The target is bacterial chloramphenicol acetyltransferase: MKFASIEYSLDLGAFSYQVSGFSFATRIGRYTSIGEDVQIGRQDHPTTWLSTSPFQYLPEKLFDVGHSFDESTSYHQYISHFVGKVPGTKVKITNIGNDVWIGHGAYVRAGVTIGNGAIVAARAVVVKDVPAYAVVAGNPAVVKKYRVDEELIPRLEALQWWKFSPWQLGKIDFQDINKAVDKIEELKKYQKQYRPNKVFLGTFK

The starting design is an 82-residue minibinder: GRRSAIFLDLPALLSKVKISVNPDDATIRTRTRDETADGQRQRIIYIDVTLNRDRTATVEITLLDRRGRPVATLRQKPPRRR

Modelled complex:
Amino acid sequence: MKFASIEYSLDLGAFSYQVSGFSFATRIGRYTSIGEDVQIGRQDHPTTWLSTSPFQYLPEKLFDVGHSFDESTSYHQYISHFVGKVPGTKVKITNIGNDVWIGHGAYVRAGVTIGNGAIVAARAVVVKDVPAYAVVAGNPAVVKKYRVDEELIPRLEALQWWKFSPWQLGKIDFQDINKAVDKIEELKKYQKQYRPNKVFLGTFK
Amino acid sequence: GRRSAIFLDLPALLSKVKISVNPDDATIRTRTRDETADGQRQRIIYIDVTLNRDRTATVEITLLDRRGRPVATLRQKPPRRR
């Protein structure tokens, strides 16, 4: 299993992975599969200022340029007077649910919520929230269909089967959705939810 | 200083976890707490990483199984240029 480049924060649920790509300020549920080169949560630039360039609003310089050039003093001494003035640089948490499949090369805009059981097609550009169990595709991504009978969705949401481990669920045949739901509803009467160990990676200084 | 936070659920099947950090110029501190809820034990592992002056270094943390095989790798850049 590989992880993508992670900036600011990540909350990653059990049995989930991202093969490669980028993730900024993202929460991901359980049993979520994220393919290669998926981009999640990149921050916006201002779109209505004279310039989109960060030199106007970042507290730090754009590049590590060293000190061996004629303008070095000017470059290292300038300051931005507009730090914190750009709404698009506010941290937006991107929420990816449980049992989500995000295909290779998809792009997920910062602050979007992707509902449980959703599918994001390969190379889709997600700029809006994705409903639970929806299949979205294209640029911009739009709902193409739901992967289950829509009338079943509230029952699946209430079921929350992803709170159980693979070894608790292992004898239940997921190919027959209705029978699987019945069996998991029965299992919930006498089995406790799975509580995984957790790792917290601390603050760098 | 800059801040970042990564939270990972570990499946119960990974009962032994080893941590390695690359490159050499990082200091690692690990703390463990055990909690019990609903009669289930949950282990919480805190990993604090301090970079020893190389601000451009990418920190790589590999979680290993009992046999030394990687089960998860975290690659994290220093928190700069947001």

The site centers on two stretches of the target, Ala4 to Phe15 and Lys192 to Lys205, each containing a strand flanked by loops. All structures and binding outcomes here come from prediction, and none has been measured. Each variant makes replacements in the incumbent, the best binder so far, and is compared with it.

Problem. How does replacing binder Pro11 with Ile affect the starting design?

Solution. It brings a predicted loss. Neither design is placed reliably on the target, so contacts cannot explain this loop replacement.

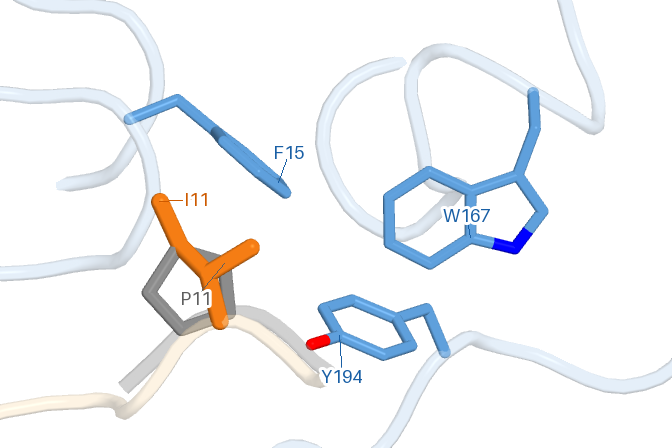
Pro11 to Ile near target Phe15, Trp167 and Tyr194, with the old side chain gray, the new one orange and target residues blue. Throughout, dashed lines are the polar contacts of just the one model drawn; the discussion ignores those that don't recur across predictions.

Problem. What follows from Leu10 to Arg, Asp48 to Ser and Thr73 to Ile together?

Solution. The variant scores about level with the incumbent, which stays. These replacements, in binder strands 1, 4 and 6, leave the binding arrangement uncertain.

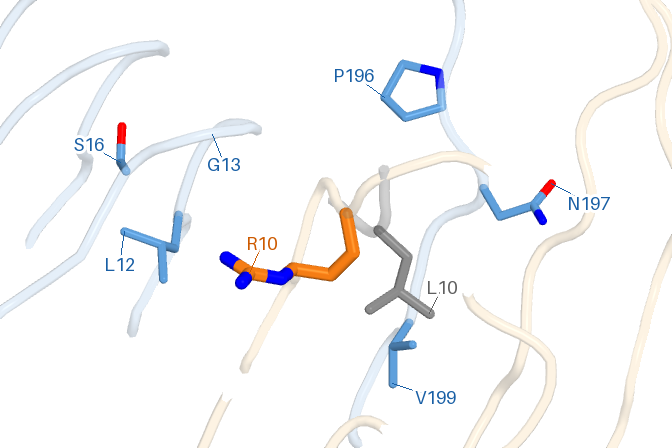
Leu10 to Arg near target Leu12, Asn197 and Val199.

Problem. How does Arg43 to Pro fare in strand 4?

Solution. It scores below the incumbent. Proline lacks a backbone NH and may disturb the strand, but there are no dependable contacts to check.

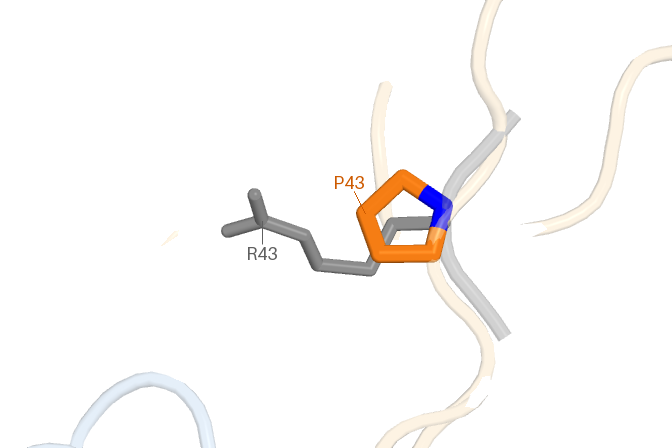
Arg43 to Pro, with the old binder overlaid on the new pose and no target residue close enough to draw.

Problem. What does Leu10 to Gln do alone?

Solution. The variant is predicted to bind more weakly. Strand 1 trades a hydrophobic side chain for a polar one, and the binder's placement remains unresolved.

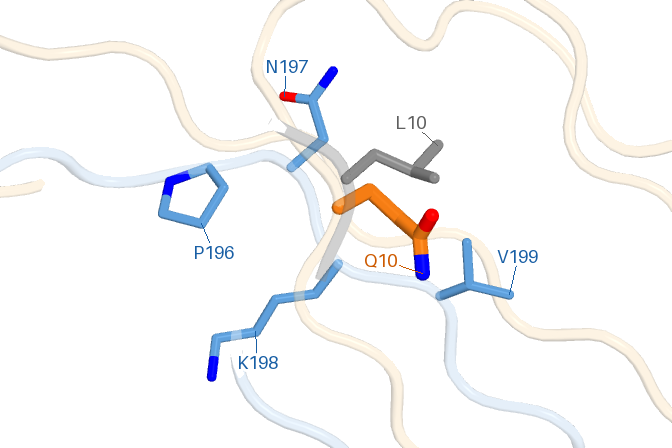
Leu10 to Gln near target Pro196, Asn197, Lys198 and Val199.

Problem. What is the effect of Gln42 to Arg in strand 4?

Solution. This is a predicted loss. It adds positive charge, but without a trustworthy model of the complex the cause is unclear.

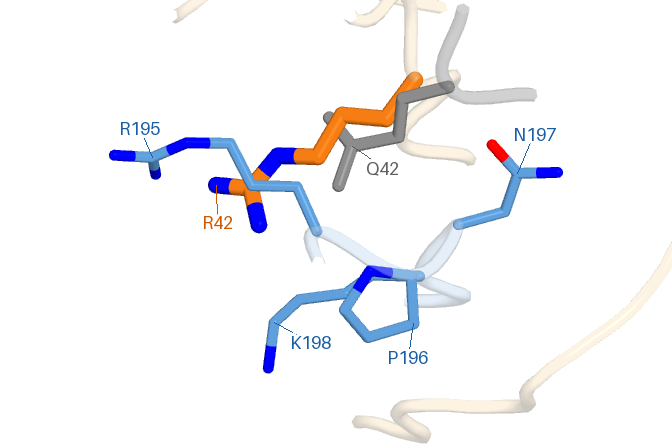
Gln42 to Arg near target Arg195, Pro196, Asn197 and Lys198.

Problem. Where does Asp9 to Met leave the design?

Solution. It scores below the incumbent. Strand 1 loses a carboxylate, though neither design docks clearly enough to identify a partner.

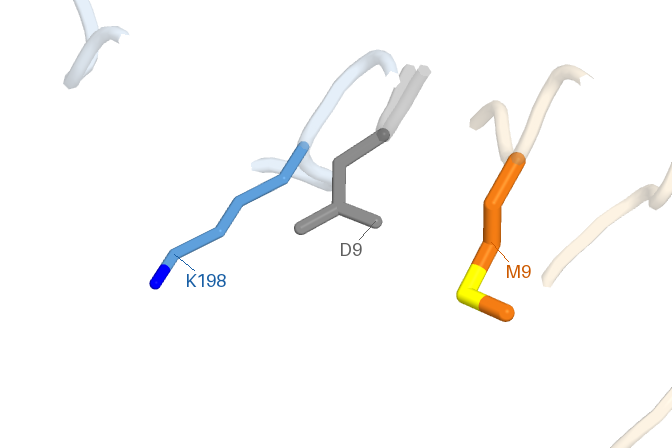
Asp9 to Met near target Lys198, with the old binder overlaid on the new pose.

Problem. What happens with Ala5 to Pro, Phe7 to Lys and Leu10 to Ile combined?

Solution. The predicted gain is large, and this variant becomes the incumbent. A defined interface now appears. Binder Pro5, just before strand 1, forms a backbone hydrogen bond with target Leu10. Binder Lys7 pairs with the backbone of target Leu10 and Leu12 and rests against Asp11 and Phe200. Binder Ile10 bonds to the backbone of target Asn197 and touches Val199.

Proline may stiffen the approach to the strand, lysine suits an acidic neighbor, and branched isoleucine favors strand geometry. The credit cannot be divided among them.

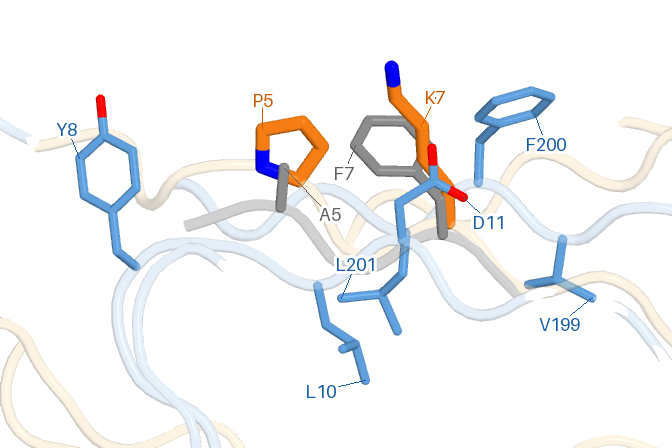
Phe7 to Lys and Ala5 to Pro near target Leu10, Asp11 and Phe200.

Problem. How does the new incumbent respond to Asp9 to Ser?

Solution. The variant scores far below it. Binder Asp9 forms a salt bridge with target Lys198 and a hydrogen bond to the backbone of target Ala14. Serine keeps the backbone pairing with target Leu12 but loses those side-chain interactions, suggesting that the carboxylate matters.

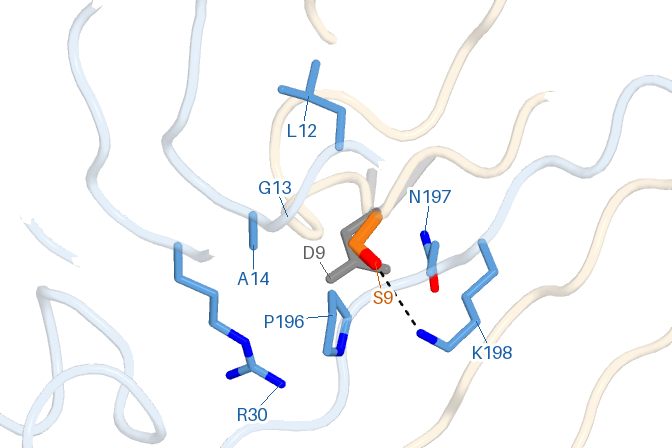
Asp9 to Ser near target Ala14, Arg30 and Lys198.

Problem. What comes of Ile47 to Asn in strand 4?

Solution. A large predicted loss follows. Isoleucine lies against target Val199 and Leu201 while its backbone pairs with target Phe200 and Gly202. Asparagine still bonds to Phe200 but gives up the hydrophobic contacts and the Gly202 bond. A polar amide probably suits this greasy patch poorly.

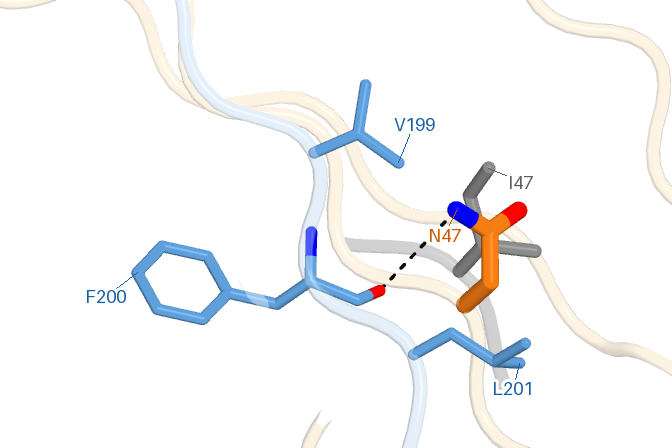
Ile47 to Asn near target Val199, Phe200 and Leu201.

Problem. How does Ser4 to Leu fare in the binder's opening loop?

Solution. It is predicted to bind much more weakly. Serine sits against target Tyr8 and Ser9, with a backbone hydrogen bond to Tyr8. Leucine only grazes them and loses the bond, perhaps because its bulk prevents a close approach.

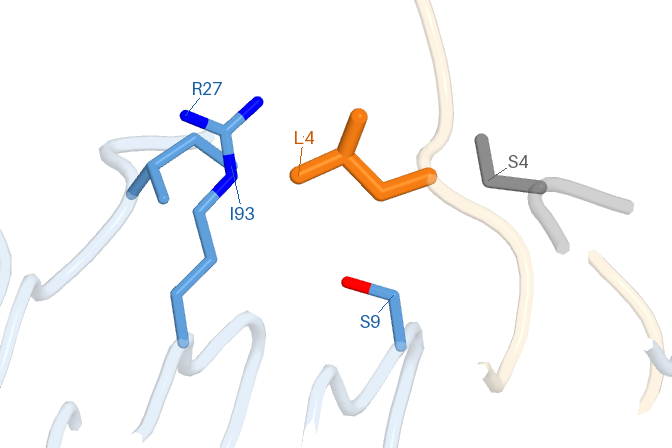
Ser4 to Leu near target Ser9, Arg27 and Ile93, with the old binder overlaid on the new pose.

Problem. What does Pro11 to Asp do?

Solution. It scores below the incumbent. Aspartate keeps proline's contact with target Phe15, bonds to that residue's backbone and reaches target Ala14. Contacts elsewhere disappear, including binder Leu51 against target Thr203, so the local additions may come at a wider cost.

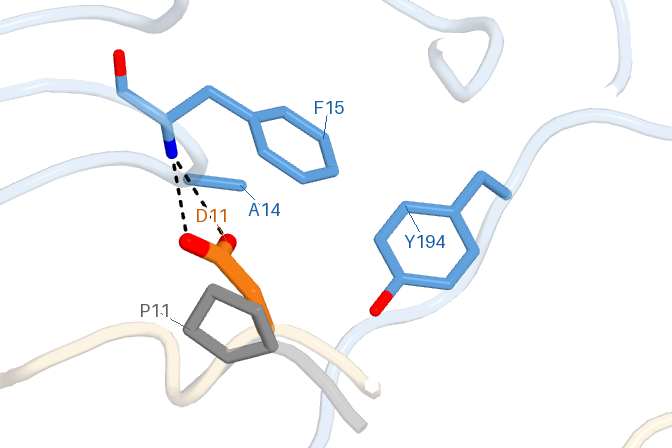
Pro11 to Asp near target Ala14, Phe15 and Tyr194.

Problem. What results from Gly1 to Trp, Ile45 to Trp and Tyr46 to Val?

Solution. Together they give a large predicted loss. Binder position 1 loses its backbone bond with target Lys205. In strand 4, Trp45 preserves the pairing with target Lys198 and Phe200, but Val46 scarcely reaches Phe200, which tyrosine leans against. Binder Ile44 also loses touch with it. Uncovering that ring may contribute, although no replacement is tested separately.

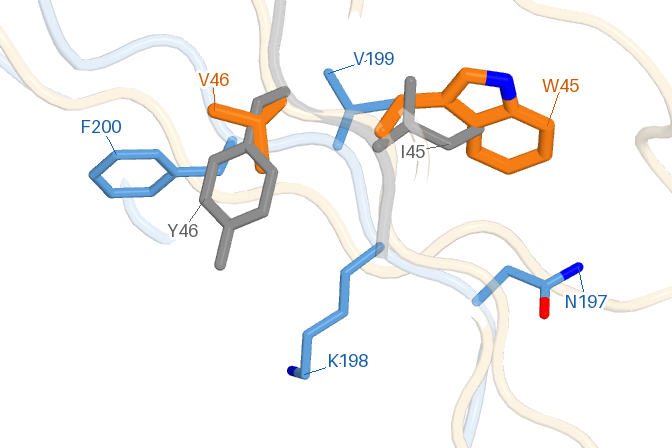
Ile45 to Trp and Tyr46 to Val near target Asn197, Lys198, Val199 and Phe200.

Problem. How does Ile44 to Val, also in strand 4, compare?

Solution. It scores far below the incumbent. Both side chains contact target Phe200, so local contacts do not explain the drop. Farther away, binder Gln40 loses its hydrogen bond to target Arg195, and binder Arg81 its salt bridge with target Asp64.

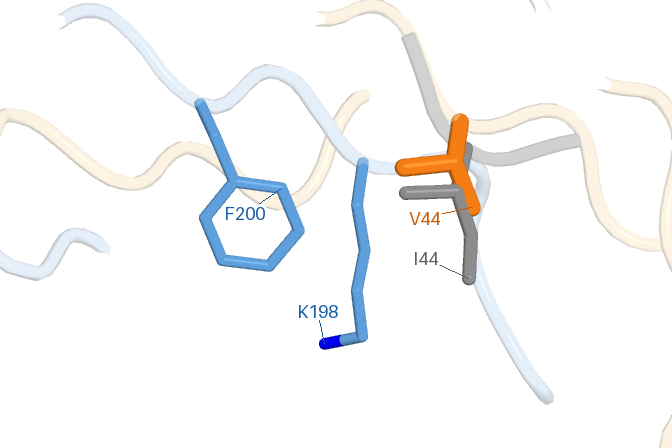
Ile44 to Val near target Lys198 and Phe200.

Problem. What happens with Pro11 to Leu?

Solution. Predicted binding is much weaker. Proline rests against target Phe15, whereas the leucine variant has no reliable placement at all. The ring's restraint on the loop may matter more than hydrophobicity.

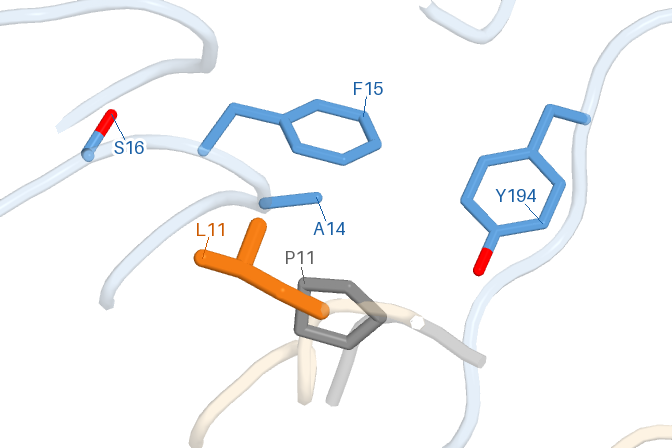
Pro11 to Leu near target Ala14, Phe15, Ser16 and Tyr194.

Problem. What is the effect of Asp9 to Glu?

Solution. It yields a predicted gain and is carried forward. Glutamate retains the hydrogen bonds with target Leu12 and Ala14, while the salt bridge switches from target Lys198 to Arg30. Binder Leu8 also picks up target Val199. The extra methylene plausibly positions the charge better, and a preference for an acid fits the losses with serine and methionine.

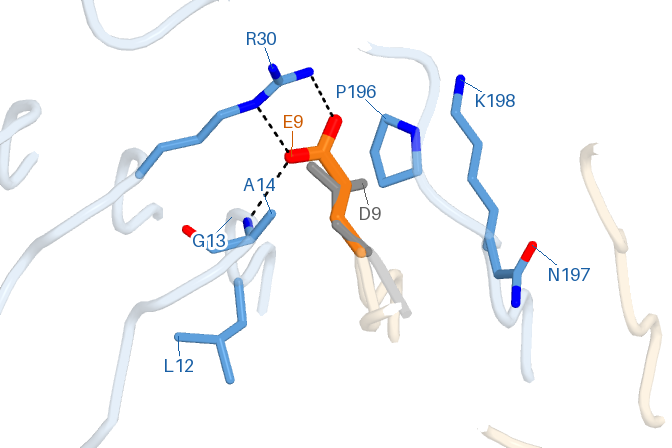
Asp9 to Glu near target Ala14, Arg30 and Lys198.

Problem. With binder Glu9 in place, how does Pro11 to Glu fare?

Solution. The predicted loss is large. Proline only brushes target Tyr194 and Asn197 in this incumbent. In the variant, the binder shifts, and its Glu11 takes the contacts previously held by Glu9, including target Leu12, Ala14 and Arg30. Binder Ser4 loses its hold on target Tyr8. This suggests that the strand slips by two residues into a less favorable register.

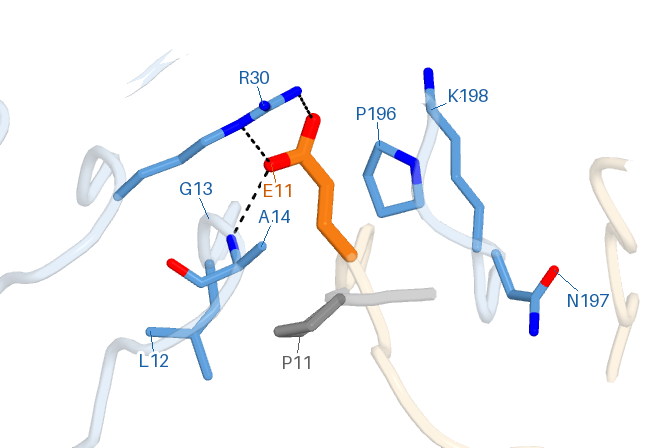
Pro11 to Glu near target Leu12, Ala14 and Arg30, with the old binder overlaid on the new pose.

Problem. What do Arg3 to Ser, Gln40 to Met and Arg53 to Trp do together?

Solution. The variant scores below the incumbent. Binder Ser3 still touches target Thr203 but lacks arginine's backbone bond. In strand 4, Met40 lies against target Lys192 and Gln193 without glutamine's hydrogen bonds to the Gln193 and Arg195 backbones. Binder loop position 53, previously without a steady partner, just skims target Lys205. The missing bonds may explain the loss, but individual effects are unresolved.

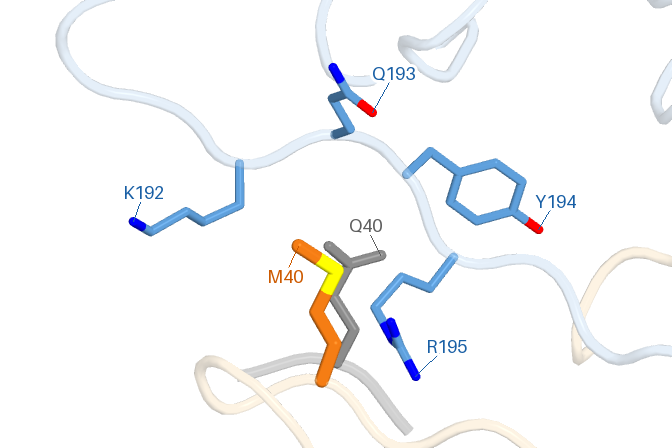
Gln40 to Met near target Lys192, Gln193, Tyr194 and Arg195.

Problem. What comes of Gln76 to Tyr in strand 6?

Solution. The variant is predicted to bind more tightly and becomes the incumbent. Glutamine hydrogen-bonds to target Thr203. Tyrosine instead nestles against target Ile6, Glu7, Tyr8 and Leu201 and bonds to the Tyr8 backbone. Its ring appears to bridge both stretches of the site, which may outweigh lost bonds such as that between binder Arg3 and target Thr203.

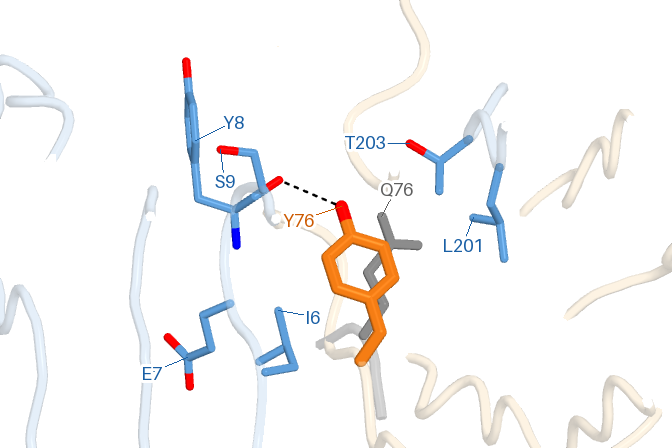
Gln76 to Tyr near target Ile6, Glu7, Tyr8, Leu201 and Thr203.

The best design carries Ala5 to Pro, Phe7 to Lys, Asp9 to Glu, Leu10 to Ile and Gln76 to Tyr. It scores far above the start, with a confidently predicted interface.

Its sequence is: GRRSPIKLEIPALLSKVKISVNPDDATIRTRTRDETADGQRQRIIYIDVTLNRDRTATVEITLLDRRGRPVATLRYKPPRRR

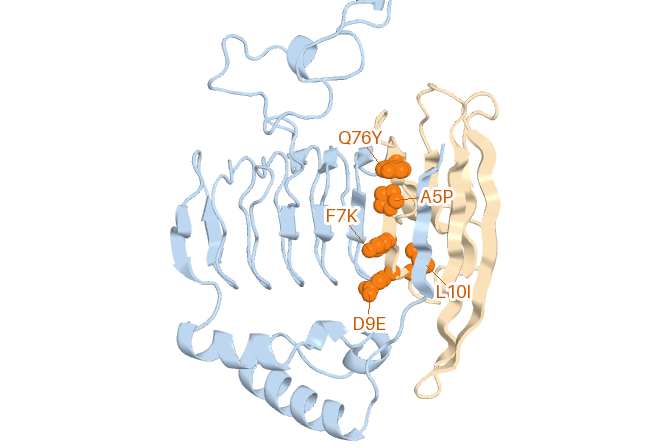
The final complex, with the target pale blue, the binder pale orange and side chains that differ from the start as orange spheres.

The predictions favor a binder that pairs backbone to backbone with both target strands, through binder positions 5 to 10, 43 to 51 and 75 to 77. In the first segment they favor Pro5, Lys7 and Ile10 as a set, plus an acid at 9, preferably glutamate reaching target Arg30. Strand 4 does best with hydrophobic Ile47 against target Val199 and Leu201, and with Ile44 and probably Tyr46 covering target Phe200. At binder position 76, tyrosine offers both a broad contact surface and a hydrogen bond.

They also favor keeping the binder's small Ser4 and rigid Pro11, since isoleucine, aspartate, leucine and glutamate all score below proline. The changes to avoid, on these predictions, are bulk at 4, a neutral residue at 9, proline at 43, a shorter side chain at 44 and a polar one at 47.